# Fitting a helical minibinder to BLOC-1-related complex subunit 7

The binder covered a long helical face of its target, BLOC-1-related complex subunit 7 from Tetrapoda. That face had a hydrophobic patch at each end and a more polar middle, rich in glutamine. The 75-residue minibinder laid two helices along it.

Target sequence: MKWIFNMNKWEIILLYIRRLLGQAARNMVLQEDAILHSEDSLRKMAIITTHLQYQQEAIQKNVEQSSNLQDQLNHLLK

Starting binder: ESAVRIALEAQKSEVEANQEHLKKLRKQAKDLYNKTKDEEIKKKLKDILKQVKQLQKTTSENEDSVDEDLEEVSD

In silico complex, binder last:
């Protein structure tokens, strides 16, 4: 009788442990997904912030060149 | 987020102002080119017109880049 009762008890314990591991695995997948979405949003902002600096320098250079060409034209009008 | 969007909108306004300036500059140079008889001045004006055309292209590329970033921030 020992092995039959122990097997049923052991089987119930193993099913409970299997359920807990399944729940933990699902929770880990949900946490990983939330972290990846948050990280992606931060990466997009970092890229745009870097673009702001590069774009400002390019725009300023073009404005200076436009002003230089205006000065050249004005000189020809004298 | 809000600060980034404000900065991008300021960049867009600056690019649009420069595009308008380049349009006026191109017209002024073209009008003078048609009126002047001095070949040396015509050569300089042709060079100015070439550079203005290149700046219009580069400024349009700047605008596209700013618009792309604005679209990303808005979503």

All structures and binding outcomes here were predicted by computer, not measured. Each candidate was made from the incumbent, meaning the best design so far. Residues belong to the binder unless marked as the target's.

## The hydrophobic ends

The first candidate, Leu45→Ala with Val73→Leu, was predicted to bind more strongly than the starting design. Both positions lay on helix 2. Leu45 had rested against target Leu76, which alanine hardly reached, but Leu32 picked up that contact. At the other end, Leu73 kept valine's contact with target Ile48. Ile48 also gained packing against target Leu73, and Ser65 against target Gln55. The helices may have settled more snugly, though neither mutation could be credited alone. This became the incumbent.

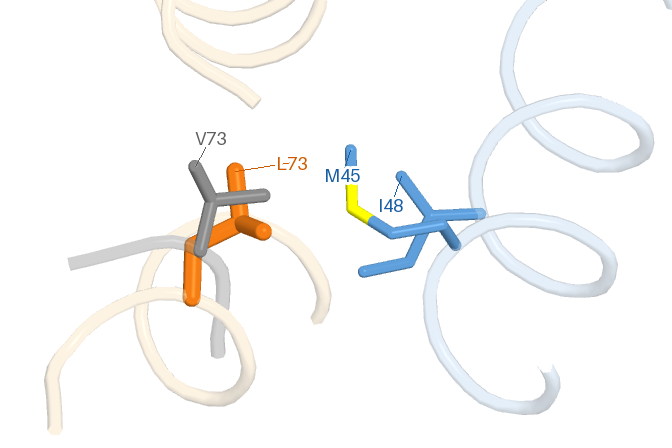
Val73→Leu beside target Met45 and Ile48, with the old side chain gray, the new one orange and target residues blue. Here and below, any dashes link polar atoms that lie close in one sampled model; the discussion ignores those that don't recur across predictions.

## The polar middle and its flanks

Gln11→Ala with Thr59→Ala seemed not to matter for predicted binding. On helix 1, Gln11 had hydrogen-bonded to target Gln55, Gln56 and the backbone of target Leu52, while lying against target Ile59. Alanine kept only a faint touch on that isoleucine. Position 59, on helix 2, grazed target Asn62 before and after, while Asn18 and Leu55 gained hydrogen bonds to that residue. The incumbent stayed.

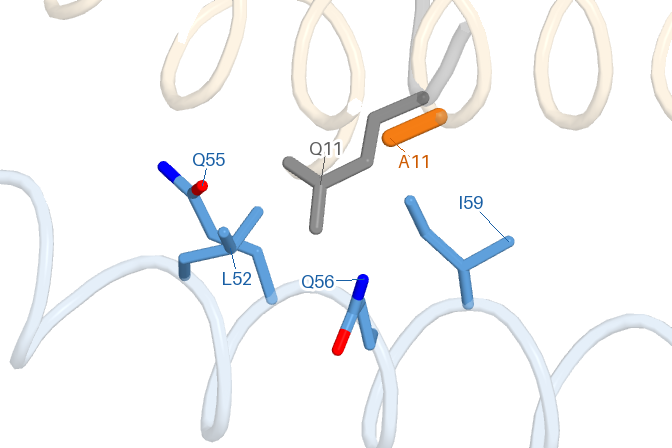
Gln11→Ala among target Leu52, Gln55, Gln56 and Ile59.

Thr59→Ala, applied alone, yielded a tighter binder in the model and was carried forward. Its own contact remained marginal, but Asn18 again gained a hydrogen bond to target Asn62, and Leu55 gained a backbone hydrogen bond with that residue and packing against target Ser66. Alanine is smaller than threonine and favors helices, which may have helped its neighbors seat. By comparison, Gln11→Ala had probably cancelled this benefit in the previous candidate.

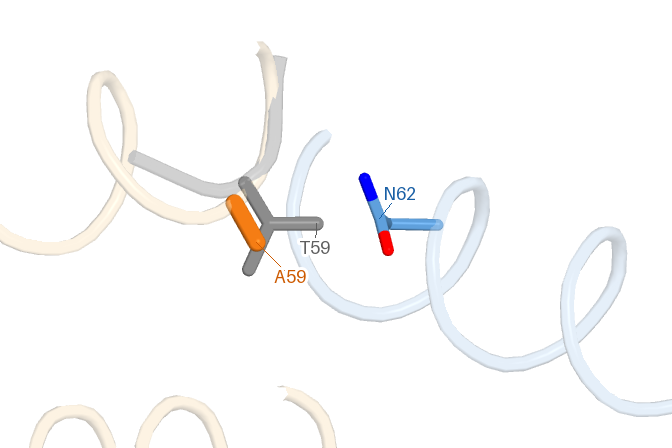
Thr59→Ala next to target Asn62.

The variant with Gln11→Trp and Glu72→Lys was expected to bind far more weakly than the incumbent and was dropped. It could not be placed reliably on the target, so its contacts were unknown. Tryptophan may have been too bulky for glutamine's niche. On helix 2, Glu72 had formed a salt bridge with target Lys44, which a lysine would tend to repel. Either change could have been responsible.

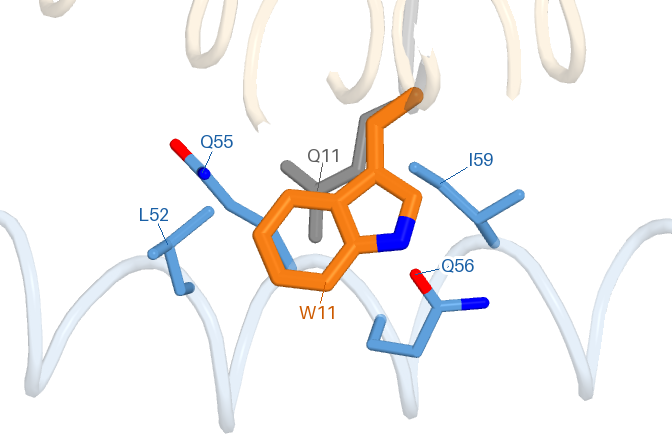
Gln11→Trp near target Leu52, Gln55, Gln56 and Ile59, with the variant laid onto the earlier design's pose.

Val4→Ile, Leu25→Arg and Lys44→Glu together seemed to hurt modelled binding badly, and none was kept. On helix 1, Ile4 held on to target Met45 but lost target Leu52. Leu25 had packed against target Leu69, Gln70 and Leu73, whereas arginine retained only the glutamine. Glu44 still met target Leu76, but hydrogen bonds to target Gln56 and Gln70 disappeared elsewhere. Putting a charge against two leucines was a plausible cause, though it was not tested separately.

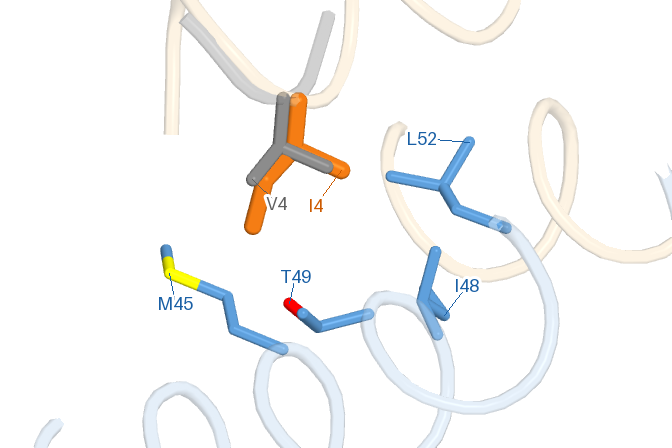
Val4→Ile with target Met45, Ile48, Thr49 and Leu52.

## Along helix 2

Ile41→Leu with Ser65→Ala gave a binder computed to be about equivalent to the incumbent, which remained in place. Leucine turned a glancing contact with target Leu76 into proper packing. Ala65 still lay against target Gln55 but lacked serine's hydrogen bond to it. Either both changes were minor or they offset each other.

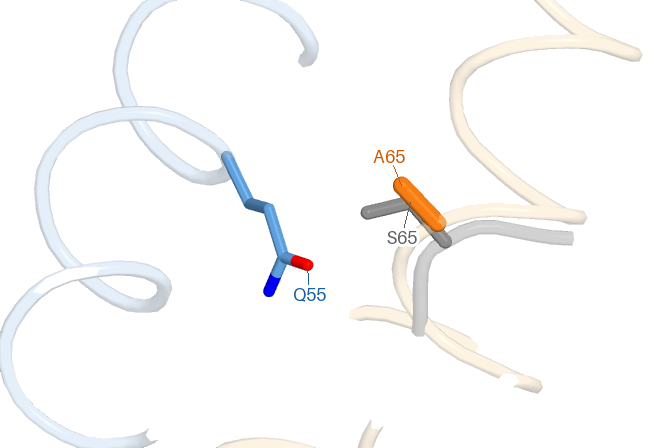
Ser65→Ala beside target Gln55.

The Leu55→Phe candidate was predicted to bind on par with the incumbent and was not adopted. Phenylalanine preserved the backbone hydrogen bond with target Asn62 and the packing against target Gln65 and Leu69. It lost target Ser66, and distant Leu73 lost target Met45. The site apparently had room for a ring but did not reward the extra bulk.

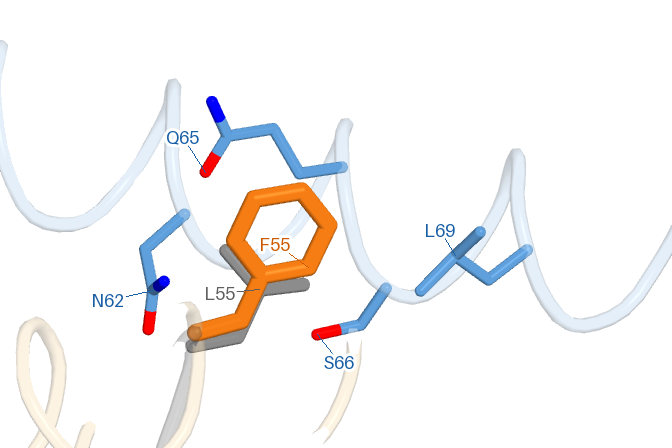
Leu55→Phe among target Asn62, Gln65, Ser66 and Leu69.

Asp69→Asn appeared to harm predicted binding, so aspartate stayed. Asparagine still hydrogen-bonded to target His51 but no longer packed against it or target Ile48. Contacts around target Gln55 also shifted, with its hydrogen bond from Gln11 replaced by one from the binder's Asn62. Since aspartate and asparagine are nearly the same size, the charge or the hydrogen-bonding pattern probably mattered.

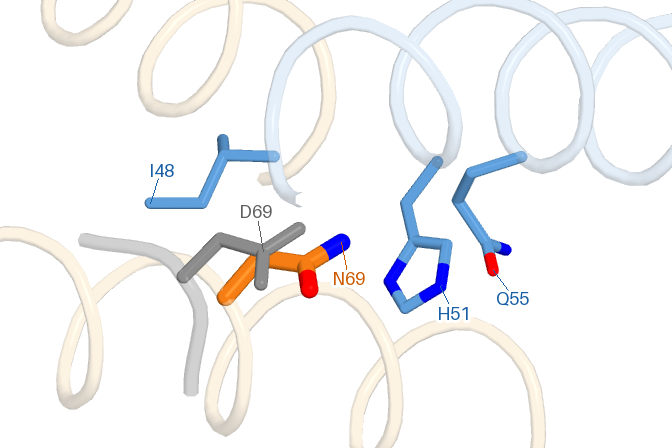
Asp69→Asn with target Ile48, His51 and Gln55.

## Where the two helices share the target

Leu22→Asn, Leu32→Ile and Ile48→Leu, applied together, yielded a looser binder in the prediction and were discarded. Asn22 exchanged packing against target Ser66 for a hydrogen bond, Ile32 lost target Leu76, and Leu48 added target Leu69. Nearby, Leu25 lost target Leu73 and Asn18 lost its bond to target Asn62. The new contacts presumably did not repay the disturbed packing along helix 1.

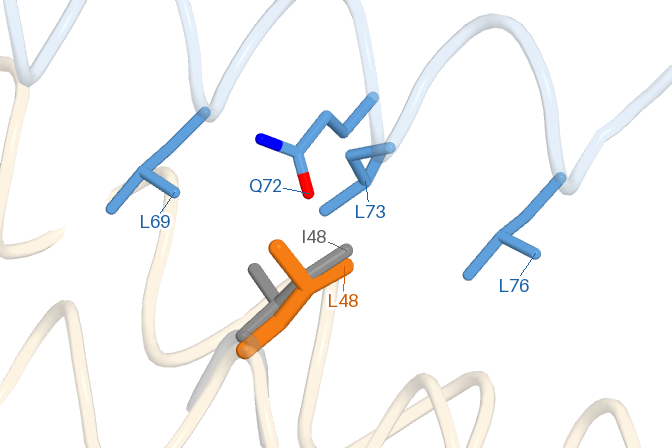
Ile48→Leu facing target Leu69, Gln72, Leu73 and Leu76.

The candidate carrying Asn18→Glu, Ile41→Gln and Ala59→Gly was expected to bind about as well as the incumbent, and did not replace it. Glu18 kept its contacts with target Val63 and Ser66 but lost the hydrogen bond to target Asn62. Gln41 bonded to the backbone of target Leu76, while Gly59 stayed at the fringe. Thr58 gained packing against target Asn62 as Leu22 lost target Ser66, so gains and losses may have balanced.

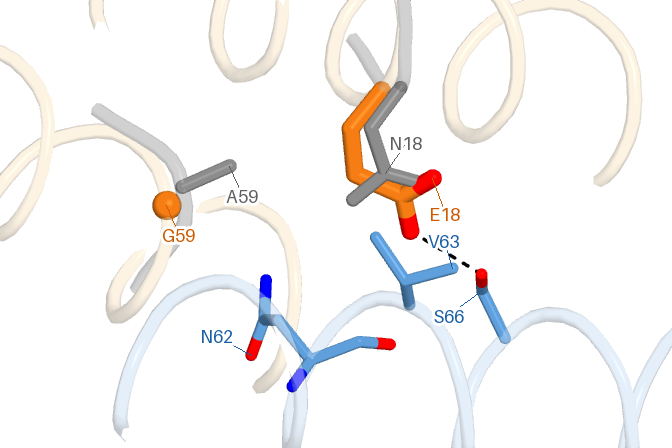
Asn18→Glu and Ala59→Gly around target Asn62, Val63 and Ser66.

Leu8→Met with Glu72→Leu seemed to weaken computed binding and was set aside. Met8 still touched target Leu52, but its helix 1 neighbors Val4 and Ala7 no longer did, and Gln11 lost its bond to target Gln55. Leu72 kept contact with target Ile48 while giving up the salt bridge to target Lys44. Both the lost charge pair and the thinner packing were reasonable suspects.

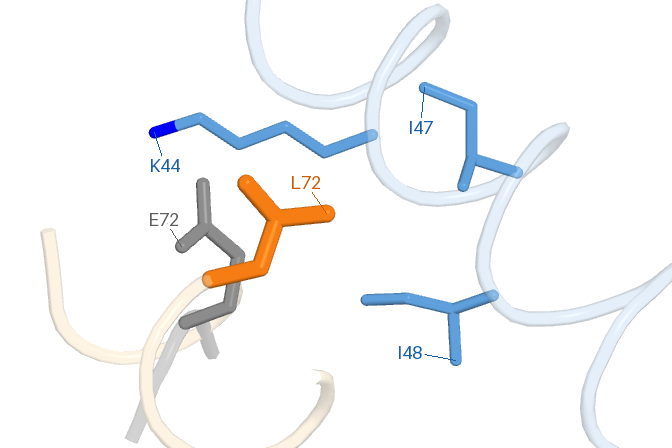
Glu72→Leu near target Lys44, Ile47 and Ile48.

Ile41→Lys produced a binder modelled as roughly equal to the incumbent, which was retained. Where isoleucine had only brushed target Leu76, lysine hydrogen-bonded to its backbone, and Ala29 gained contact with target Leu73. A hydrogen bond at the rim competes with water, which may explain why it added so little.

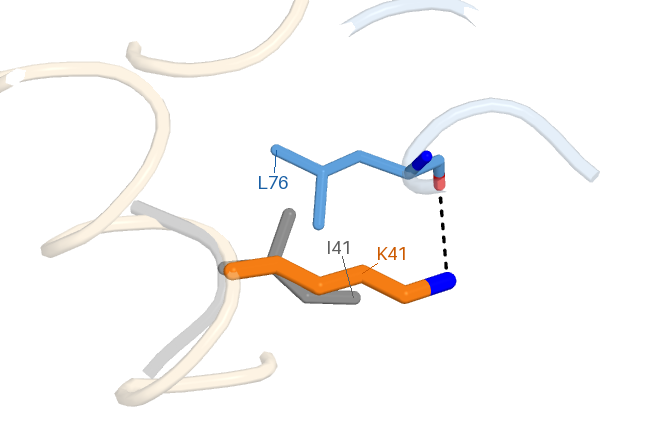
Ile41→Lys beside target Leu76.

The variant combining Ala7→Phe, Leu22→Asn and Leu55→Gln was predicted to bind much more weakly and was rejected. Phe7 kept target Leu52 and also reached target Leu21, but Val4 lost target Leu52. Asn22 again bonded to target Ser66. Gln55 bonded to target Asn62 but lost leucine's packing against target Ser66 and Leu69. Replacing two interface leucines with amides, which are costly to strip of water, may have outweighed their hydrogen bonds, although the new ring could also have contributed.

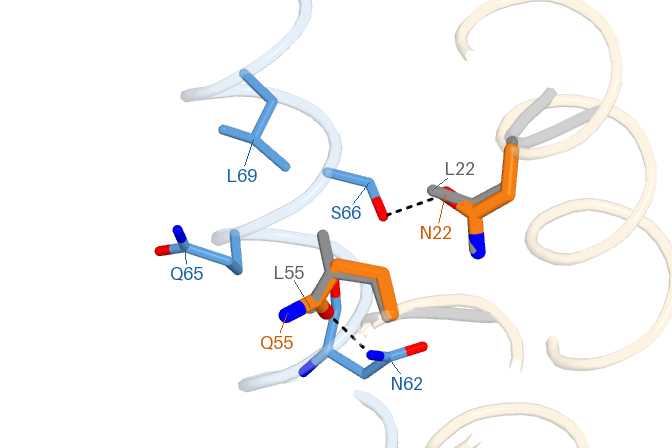
Leu55→Gln and Leu22→Asn with target Asn62, Gln65, Ser66 and Leu69, the old binder laid onto the new pose.

## Helix 1 around target Leu52

Ala7→Val, Leu8→His and Gln28→Thr seemed to damage predicted binding severely, leaving the incumbent unchanged. Val7 and His8 both still met target Leu52, though histidine offered it a more polar partner. Farther along, the shorter Thr28 kept target Leu73 but lost the hydrogen bond to target Gln70. Gln11 also lost its bond to target Gln55. The damage could have come from either end of the helix.

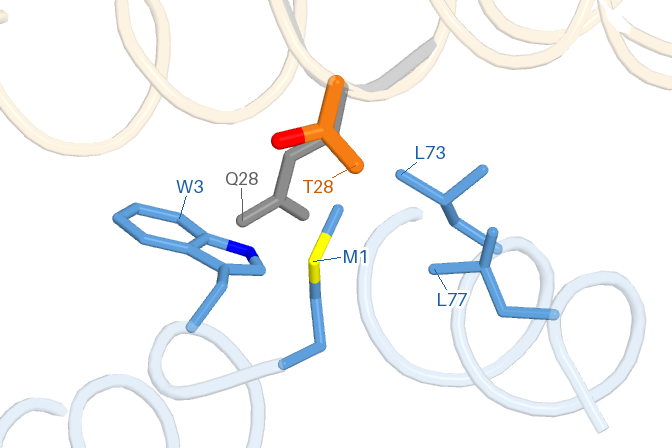
Gln28→Thr with target Met1, Trp3, Leu73 and Leu77, the old binder laid onto the new pose.

Leu8→Trp, on its own, yielded a far looser binder in the model and was not kept. Tryptophan still lay against target Leu52, but Val4 lost that contact, and on helix 2, Asn62 and Ser65 lost packing against target Ala58 and Gln55, respectively. The large ring probably pushed its neighbors out of position, suggesting that fit mattered here as well as hydrophobicity.

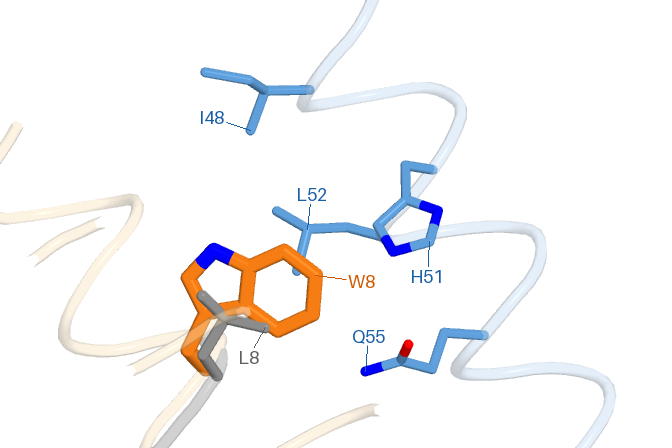
Leu8→Trp among target Ile48, His51, Leu52 and Gln55, the old binder laid onto the new pose.

The candidate with Arg5→Glu, Gln11→His and Val15→Ile was predicted to bind more strongly and became the incumbent. Position 5 made no lasting target contact in either form. His11 kept only the hydrogen bond to target Gln55, but packed against target Leu52, Gln55, Gln56 and Ile59. Ile15 met target Ile59 as valine had, with one more carbon. The binder's Asn62 moved from target Ala58 and Ile59 to target Gln55, and Glu14 lost its bond to target Gln56. Broader packing may have outweighed the lost hydrogen bonds, but no mutation was isolated.

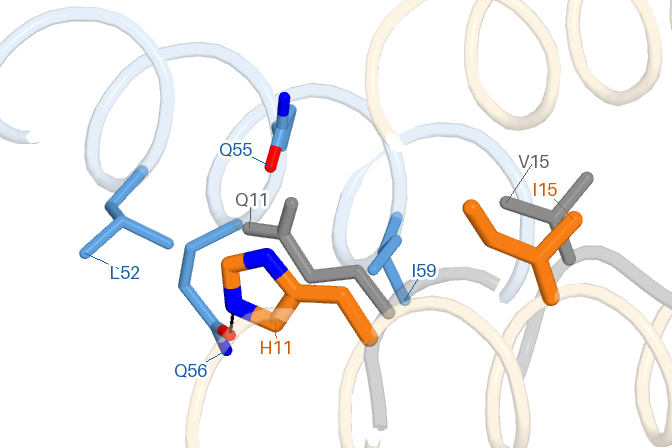
Gln11→His and Val15→Ile against target Leu52, Gln55, Gln56 and Ile59.

## The whole interface

That last candidate was the best overall and was predicted to bind far better than the start. It carried Arg5→Glu, Gln11→His, Val15→Ile, Leu45→Ala, Thr59→Ala and Val73→Leu.

Final binder: ESAVEIALEAHKSEIEANQEHLKKLRKQAKDLYNKTKDEEIKKKAKDILKQVKQLQKTASENEDSVDEDLEELSD

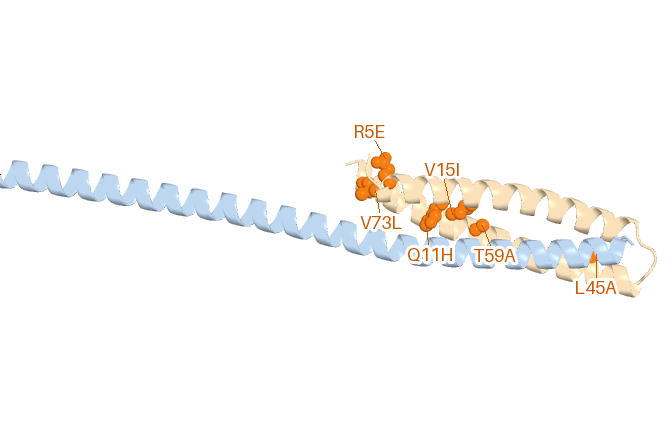
The final complex, with the target pale blue, the binder pale orange and side chains that differ from the start as orange spheres.

The predictions favored aliphatic side chains over both hydrophobic patches. Val4, Ala7, Leu8 and Leu73 covered target Met45, Ile48 and Leu52, while Leu25, Leu32 and Ile48 covered target Leu69, Leu73, Leu76 and Leu77.

In the middle, they favored a medium-sized residue at position 11 that could both pack and hydrogen-bond, Asn18 facing target Asn62 and Ser66, and hydrophobic residues at 15, 22 and 55. Alanine at 59 was the only gain traced to a single mutation. Toward the edges, the best design kept Asp69 opposite target His51, Glu72 opposite target Lys44, and Gln28 opposite target Gln70. Position 41 tolerated varied chemistry.

The clearest things to avoid were tryptophan at 8 and asparagine at 69, each tested alone. Combined mutations also argued, less directly, against polar residues at 22, 25 and 55, tryptophan at 11, and removing the acid at 72.